The target was a bacterial protein containing a 2Fe-2S ferredoxin-type domain. Its site combined a loop bearing cysteines with an acidic helical stretch that also offered hydrophobic side chains.

Target sequence: MSSINVETHKTHSTSINHSSISEELANFVSKSAWSITIQESFFLFLEKNTDIRSKLNNLFKNRDLFTQCIPIITYQEKKDIFTVLFTNKLVSPPEPGEPGSILSYFRSYGYTDSTLYSDCYGQLSCSSCAIEVMNGTLENPTPRDEEYDMLSIDDNRPPTQYTRLSCQTVVGDSPLILTIRK

Starting binder, a helical miniprotein of 94 residues: MKELKKRYIEVMVKAKLPKKQARNFRKAYVKVVKAYKKAKNGSEELKELLAKLKELLAKMIELAKQQTKESRKEFEKYYQEFLKLAEEFNKKAQ

Predicted complex (target, then binder):
Amino acid sequence: MSSINVETHKTHSTSINHSSISEELANFVSKSAWSITIQESFFLFLEKNTDIRSKLNNLFKNRDLFTQCIPIITYQEKKDIFTVLFTNKLVSPPEPGEPGSILSYFRSYGYTDSTLYSDCYGQLSCSSCAIEVMNGTLENPTPRDEEYDMLSIDDNRPPTQYTRLSCQTVVGDSPLILTIRK
Amino acid sequence: MKELKKRYIEVMVKAKLPKKQARNFRKAYVKVVKAYKKAKNGSEELKELLAKLKELLAKMIELAKQQTKESRKEFEKYYQEFLKLAEEFNKKAQ
């Protein structure tokens, strides 16, 4: 997984133009539950990071070839991470957590606790792996009672309608737009 | 309450309970946490029960590390005691 390239981009008076972003990607982000500010920041980040933008554009144009999560640390506000996760259900990781869970894909792609923490290693015994699913399809869109209970006793933040335990949330047939609160 | 959580998580990670036992243990823990949060004043009785719950978890952690037939049998004893005391805690916190 690569770090963000922060090279300065030379633009002219039309720098707010998003024409380099594929229509599919722009639509997927614009329909997400991310705030307008986060959506705009994400697009500005892509303008500055052409190799990431090209990968995302290509993945959205060729959805039948989902292969990997792009390591997108796109906007960090107070350490929160806003990312797009791509998965390959044909090679569903068996652990940690439920097979094919968001957490399992993060770990199989080499992301560590610094990106997505899990105190109980996906054993449904804490809420430290909680994330928000802001767009995309899930195999299990409704959390089970045990997941809801564990979220309800969280010490740090009350859950929202988007909050899921990443260890218990199984990816569906689309990319996912995620917020990882830190 | 932080120590209770830490020990509960460690039991769940190390003991690798069968699914039904893990579910029951989780429910018991969740009930204790919810009851503790609703209790306005911690009575001495609730403080004593909480201390016993933490001690049971510590014993379960040590037994889970041993992975012998005898330690699994002893673990089951403390597991059942935890379930019992958690229910008592919930009743007395009402």

In the starting model, binder helix 1 lay mainly along the target loop from D119 to C126. Binder helix 2 reached that loop too, but mostly faced target E146, D149, M150 and I153, along with D155 just beyond the target helix. All structures and binding effects described here were computed, and would need confirming by experiment.

Carrying Y8→F, the binder was predicted to bind better than the starting design. Both rings, on helix 1, rested against target S125, so removing the hydroxyl cost no contact. That hydroxyl may have been poorly accommodated, though the contacts did not show why. This variant became the parent, the best design so far and the base for further replacements.

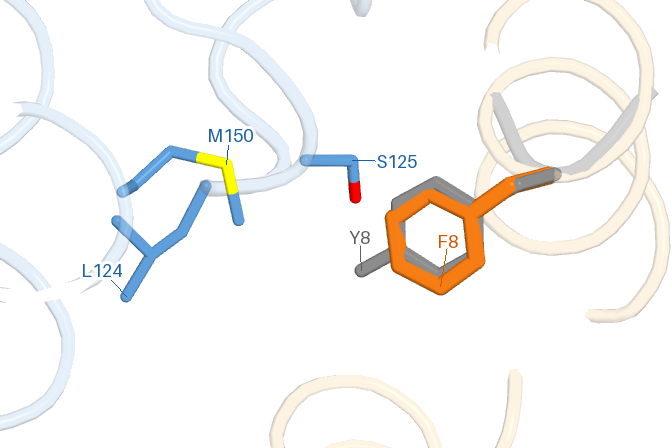
Y8→F beside target L124, S125 and M150, with the old side chain in gray, the new one in orange and target residues in blue. Only one of the repeated predictions is pictured each time, with dashes for its possible hydrogen bonds; the discussion ignores those that don't recur across predictions.

Edited by V30→A, the binder was expected to hold the target less strongly than the parent did. On helix 2, V30 had touched both D149 and I153 of the target, whereas alanine reached only I153. The branched side chain probably filled space that a lone methyl group could not. V30 was kept.

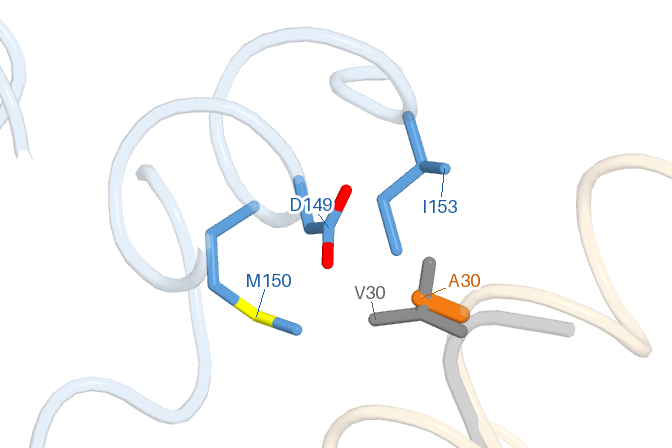
V30→A with target D149, M150 and I153.

For V13→A, the computed binding verdict was neutral. The valine on helix 1 had leaned against target C120 and Y121, and alanine made no lasting contact. Elsewhere, binder I9 picked up target S125, binder K34 traded its salt bridge to D149 for a hydrogen bond to S152, and binder R26 lost its bond to the Q123 backbone. Either the valine contributed little or these shifts made up for it. The parent stayed as it was.

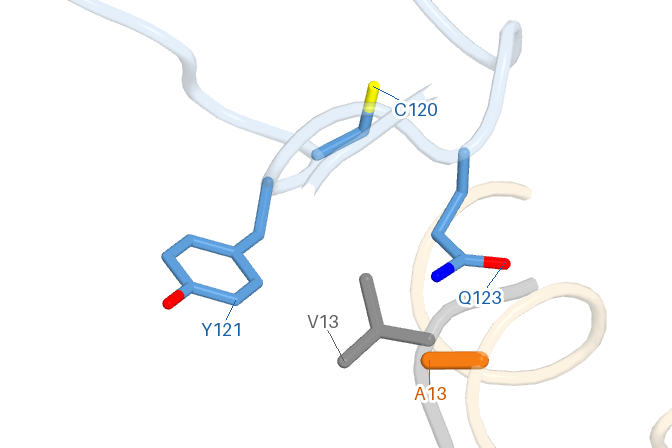
V13→A near target C120, Y121 and Q123.

When K34→H was applied, predicted binding persisted about unchanged. The lysine on helix 2 had formed a salt bridge with target D149 and touched I153. Histidine kept the I153 contact and settled against target S152 with a hydrogen bond, which may have offset the lost charge pair. Binder R26 also gained contact with target E146 and lost its bond to the Q123 backbone. The replacement was not adopted.

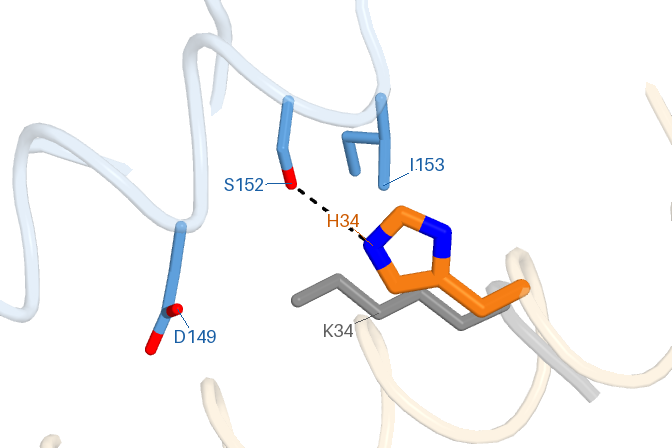
K34→H with target D149, S152 and I153.

F8→Q on the binder left modelled binding flat against the parent. Where the ring had lain against target S125, glutamine made a hydrogen bond to that residue's backbone. A polar contact could apparently stand in for the ring, so hydrophobicity alone did not explain the earlier advantage over tyrosine. F8 remained.

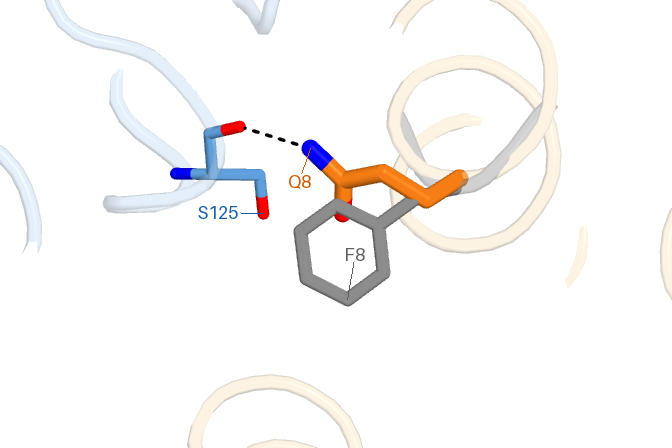
F8→Q next to target S125.

With R26→Y, the binder was predicted to be severely impaired relative to the parent. From helix 2, arginine had hydrogen-bonded to the backbone of target Q123 and L124 while lying against L124 and M150. The tyrosine variant could not be placed reliably, so its contacts were unknown. A rigid, neutral ring was plausibly a poor substitute for a long, flexible cation between the target's loop and its acidic helix. R26 was retained.

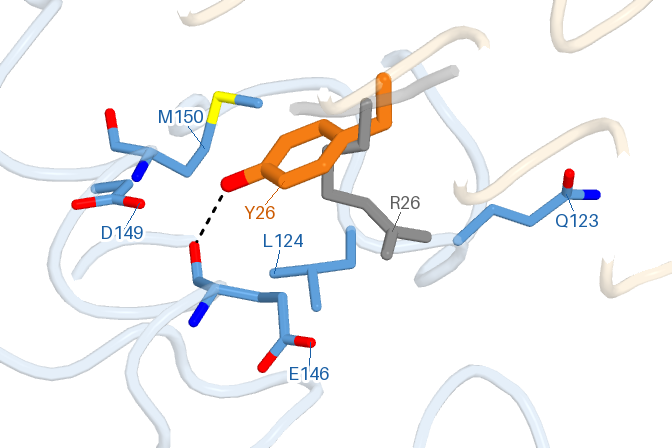
R26→Y among target Q123, L124, E146, D149 and M150.

Once edited by I9→L, the binder was computed to bind less strongly. Both isomers, on helix 1, met target D119, C120 and C126, so the contact partners did not explain the loss. Isoleucine branches closer to the backbone than leucine, and that shape may have fitted the loop more closely. The parent kept I9.

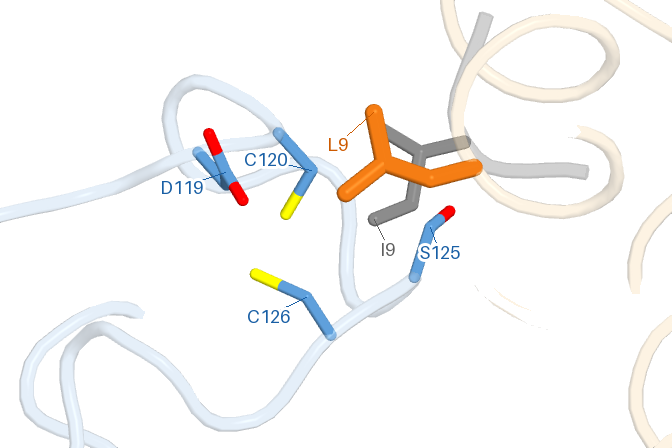
I9→L with target D119, C120, S125 and C126.

The predicted verdict on Y29→F was neutral. Either ring on helix 2 sat against target I153, suggesting that the hydroxyl added little. Binder K5 gained a salt bridge to target D155, as in the starting model, while binder K37 lost its hydrogen bond to the I153 backbone. The variant was set aside.

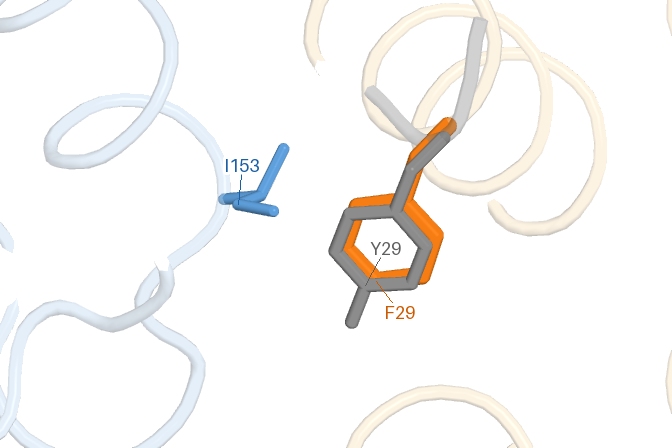
Y29→F beside target I153.

When M12→V was applied, the modelled hold on the target strengthened. Methionine on helix 1 had touched only target S125, while the shorter, branched valine met both Q123 and S125. Binder R26 shifted too, gaining contact with S125 but giving up target M150 and its hydrogen bonds to the Q123 and L124 backbone. A compact side chain may have let the loop seat better, and those bonds were apparently dispensable in this setting. The design with Y8→F + M12→V became the parent.

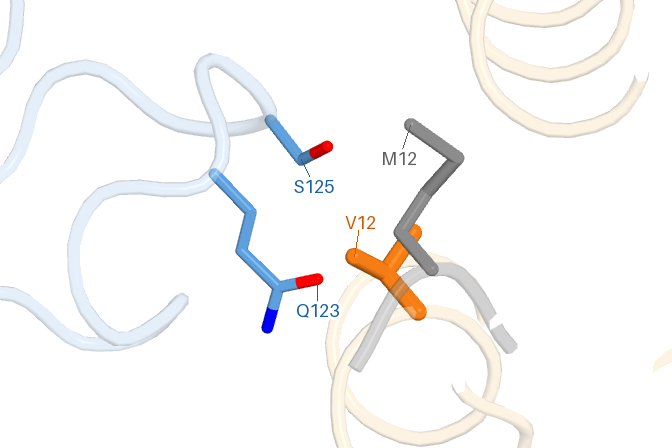
M12→V with target Q123 and S125.

A22→L on the binder kept predicted binding level with the new parent. Alanine on helix 2 had made no consistent contact, and leucine only grazed target Q123 and S125. Binder R26 left S125 and recovered both its M150 contact and its bonds to the Q123 and L124 backbone. The lack of a gain again suggested that these bonds were not decisive. A22 stayed.

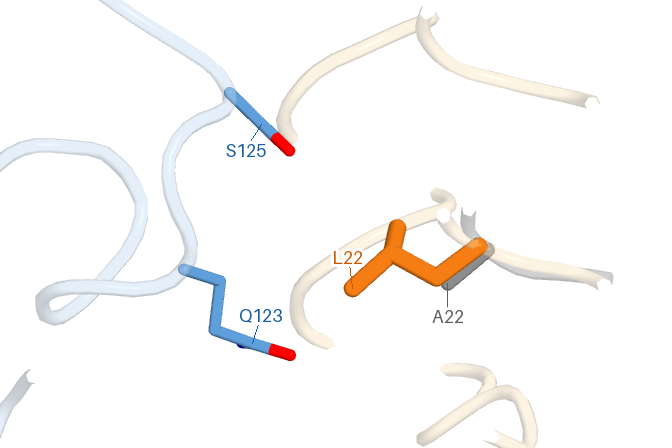
A22→L near target Q123 and S125.

Carrying F25→Y, the binder was essentially unchanged from the parent in computed binding. Neither ring at this helix 2 position engaged the target steadily, so the added hydroxyl presumably had no partner across the interface. It was not carried forward.

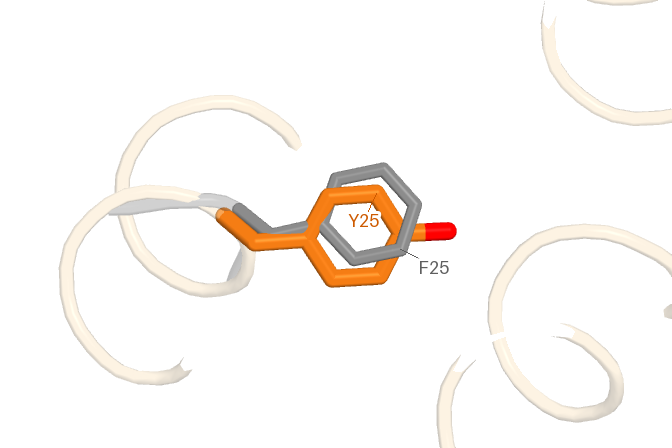
F25→Y, with no target residue close enough to be drawn.

Edited by V13→Q, the binder was expected to bind more weakly. Glutamine made a hydrogen bond to the backbone of target D119 but gave up valine's contacts with C120 and Y121, and binder R26 lost touch with target S125. Alanine had shed the same valine contacts without penalty in the earlier parent, so the likelier problem was fitting a longer, polar side chain beside the loop. V13 was kept.

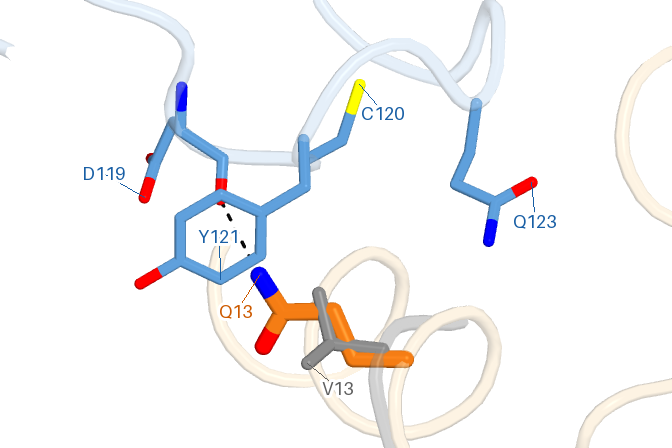
V13→Q with target D119, C120, Y121 and Q123.

For I9→Y, the predicted verdict was strongly unfavorable. Tyrosine still met target D119 and C126 but exchanged C120 for S125, and binder R26 regained a hydrogen bond to the target L124 backbone. Taken with the leucine result, this suggested a spot sensitive to shape, where a bulky ring fitted even less well than a differently branched chain. The parent was unchanged.

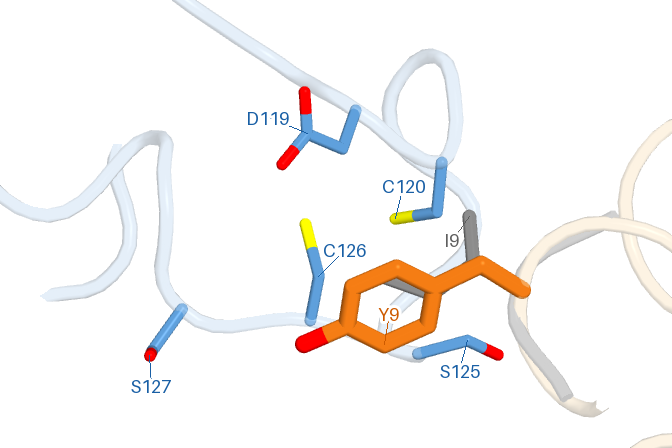
I9→Y among target D119, C120, S125, C126 and S127.

When K52→E was applied, computed binding held about steady. This position lay on helix 3, and neither side chain made a stable contact with the target, which probably explained why reversing the charge mattered so little. K52 remained.

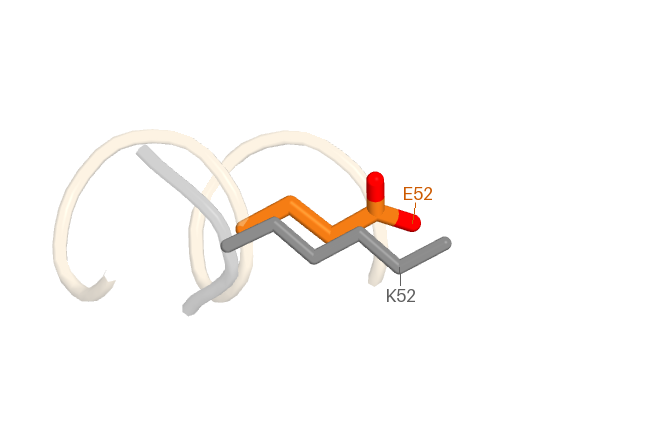
K52→E, with no target residue near enough to appear.

K37→L on the binder left predicted binding flat against the parent. Lysine on helix 2 had made a hydrogen bond to the backbone of target I153 and a salt bridge with D155, and leucine kept no regular contact. Polar pairs at an interface rim compete with water, which may be why these were worth little on balance. The replacement was not kept.

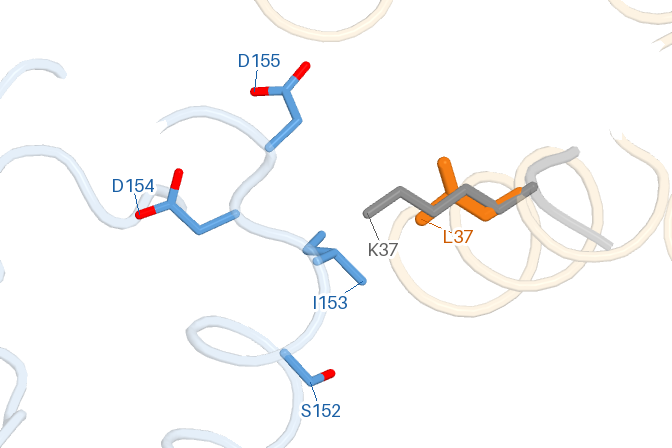
K37→L near target S152, I153, D154 and D155.

The best design overall carried Y8→F + M12→V. It was predicted to bind better than the start, and its interface was modelled with confidence.

Final binder sequence: MKELKKRFIEVVVKAKLPKKQARNFRKAYVKVVKAYKKAKNGSEELKELLAKLKELLAKMIELAKQQTKESRKEFEKYYQEFLKLAEEFNKKAQ

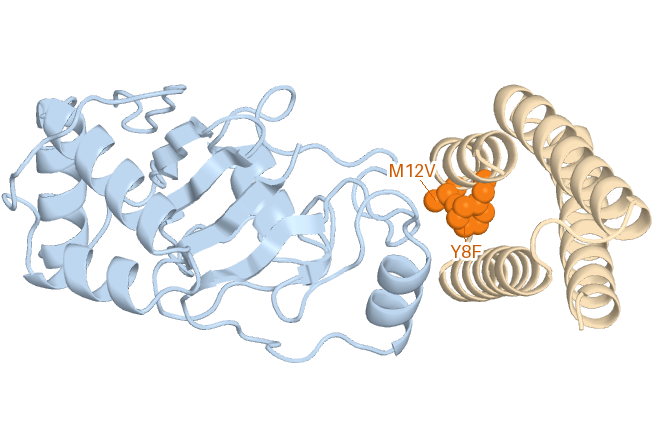
The whole final complex, with the target in pale blue, the binder in pale orange and the side chains of Y8→F + M12→V as orange spheres.

Overall, the predictions favored a binder that fitted compact, branched side chains against the target's D119 to C126 loop. On binder helix 1, that meant isoleucine at position 9 against target D119, C120 and C126, and valine at 12 against Q123 and S125. Binder position 13 suited a small residue, valine or alanine, and position 8 did better with phenylalanine than tyrosine, with glutamine about equal to phenylalanine.

On binder helix 2, the predictions favored arginine at 26, which in the final model lay against target L124 and S125 and formed a salt bridge with E146. They also favored valine at 30, which covered target I153 together with binder Y29 and V33. The salt bridges from binder K34 and K37 could each be given up, and the replacements at 22, 25, 29 and 52 made little difference. The choices to avoid, for predicted binding, were above all tyrosine at 9 or 26, followed by leucine at 9, glutamine at 13 and alanine at 30.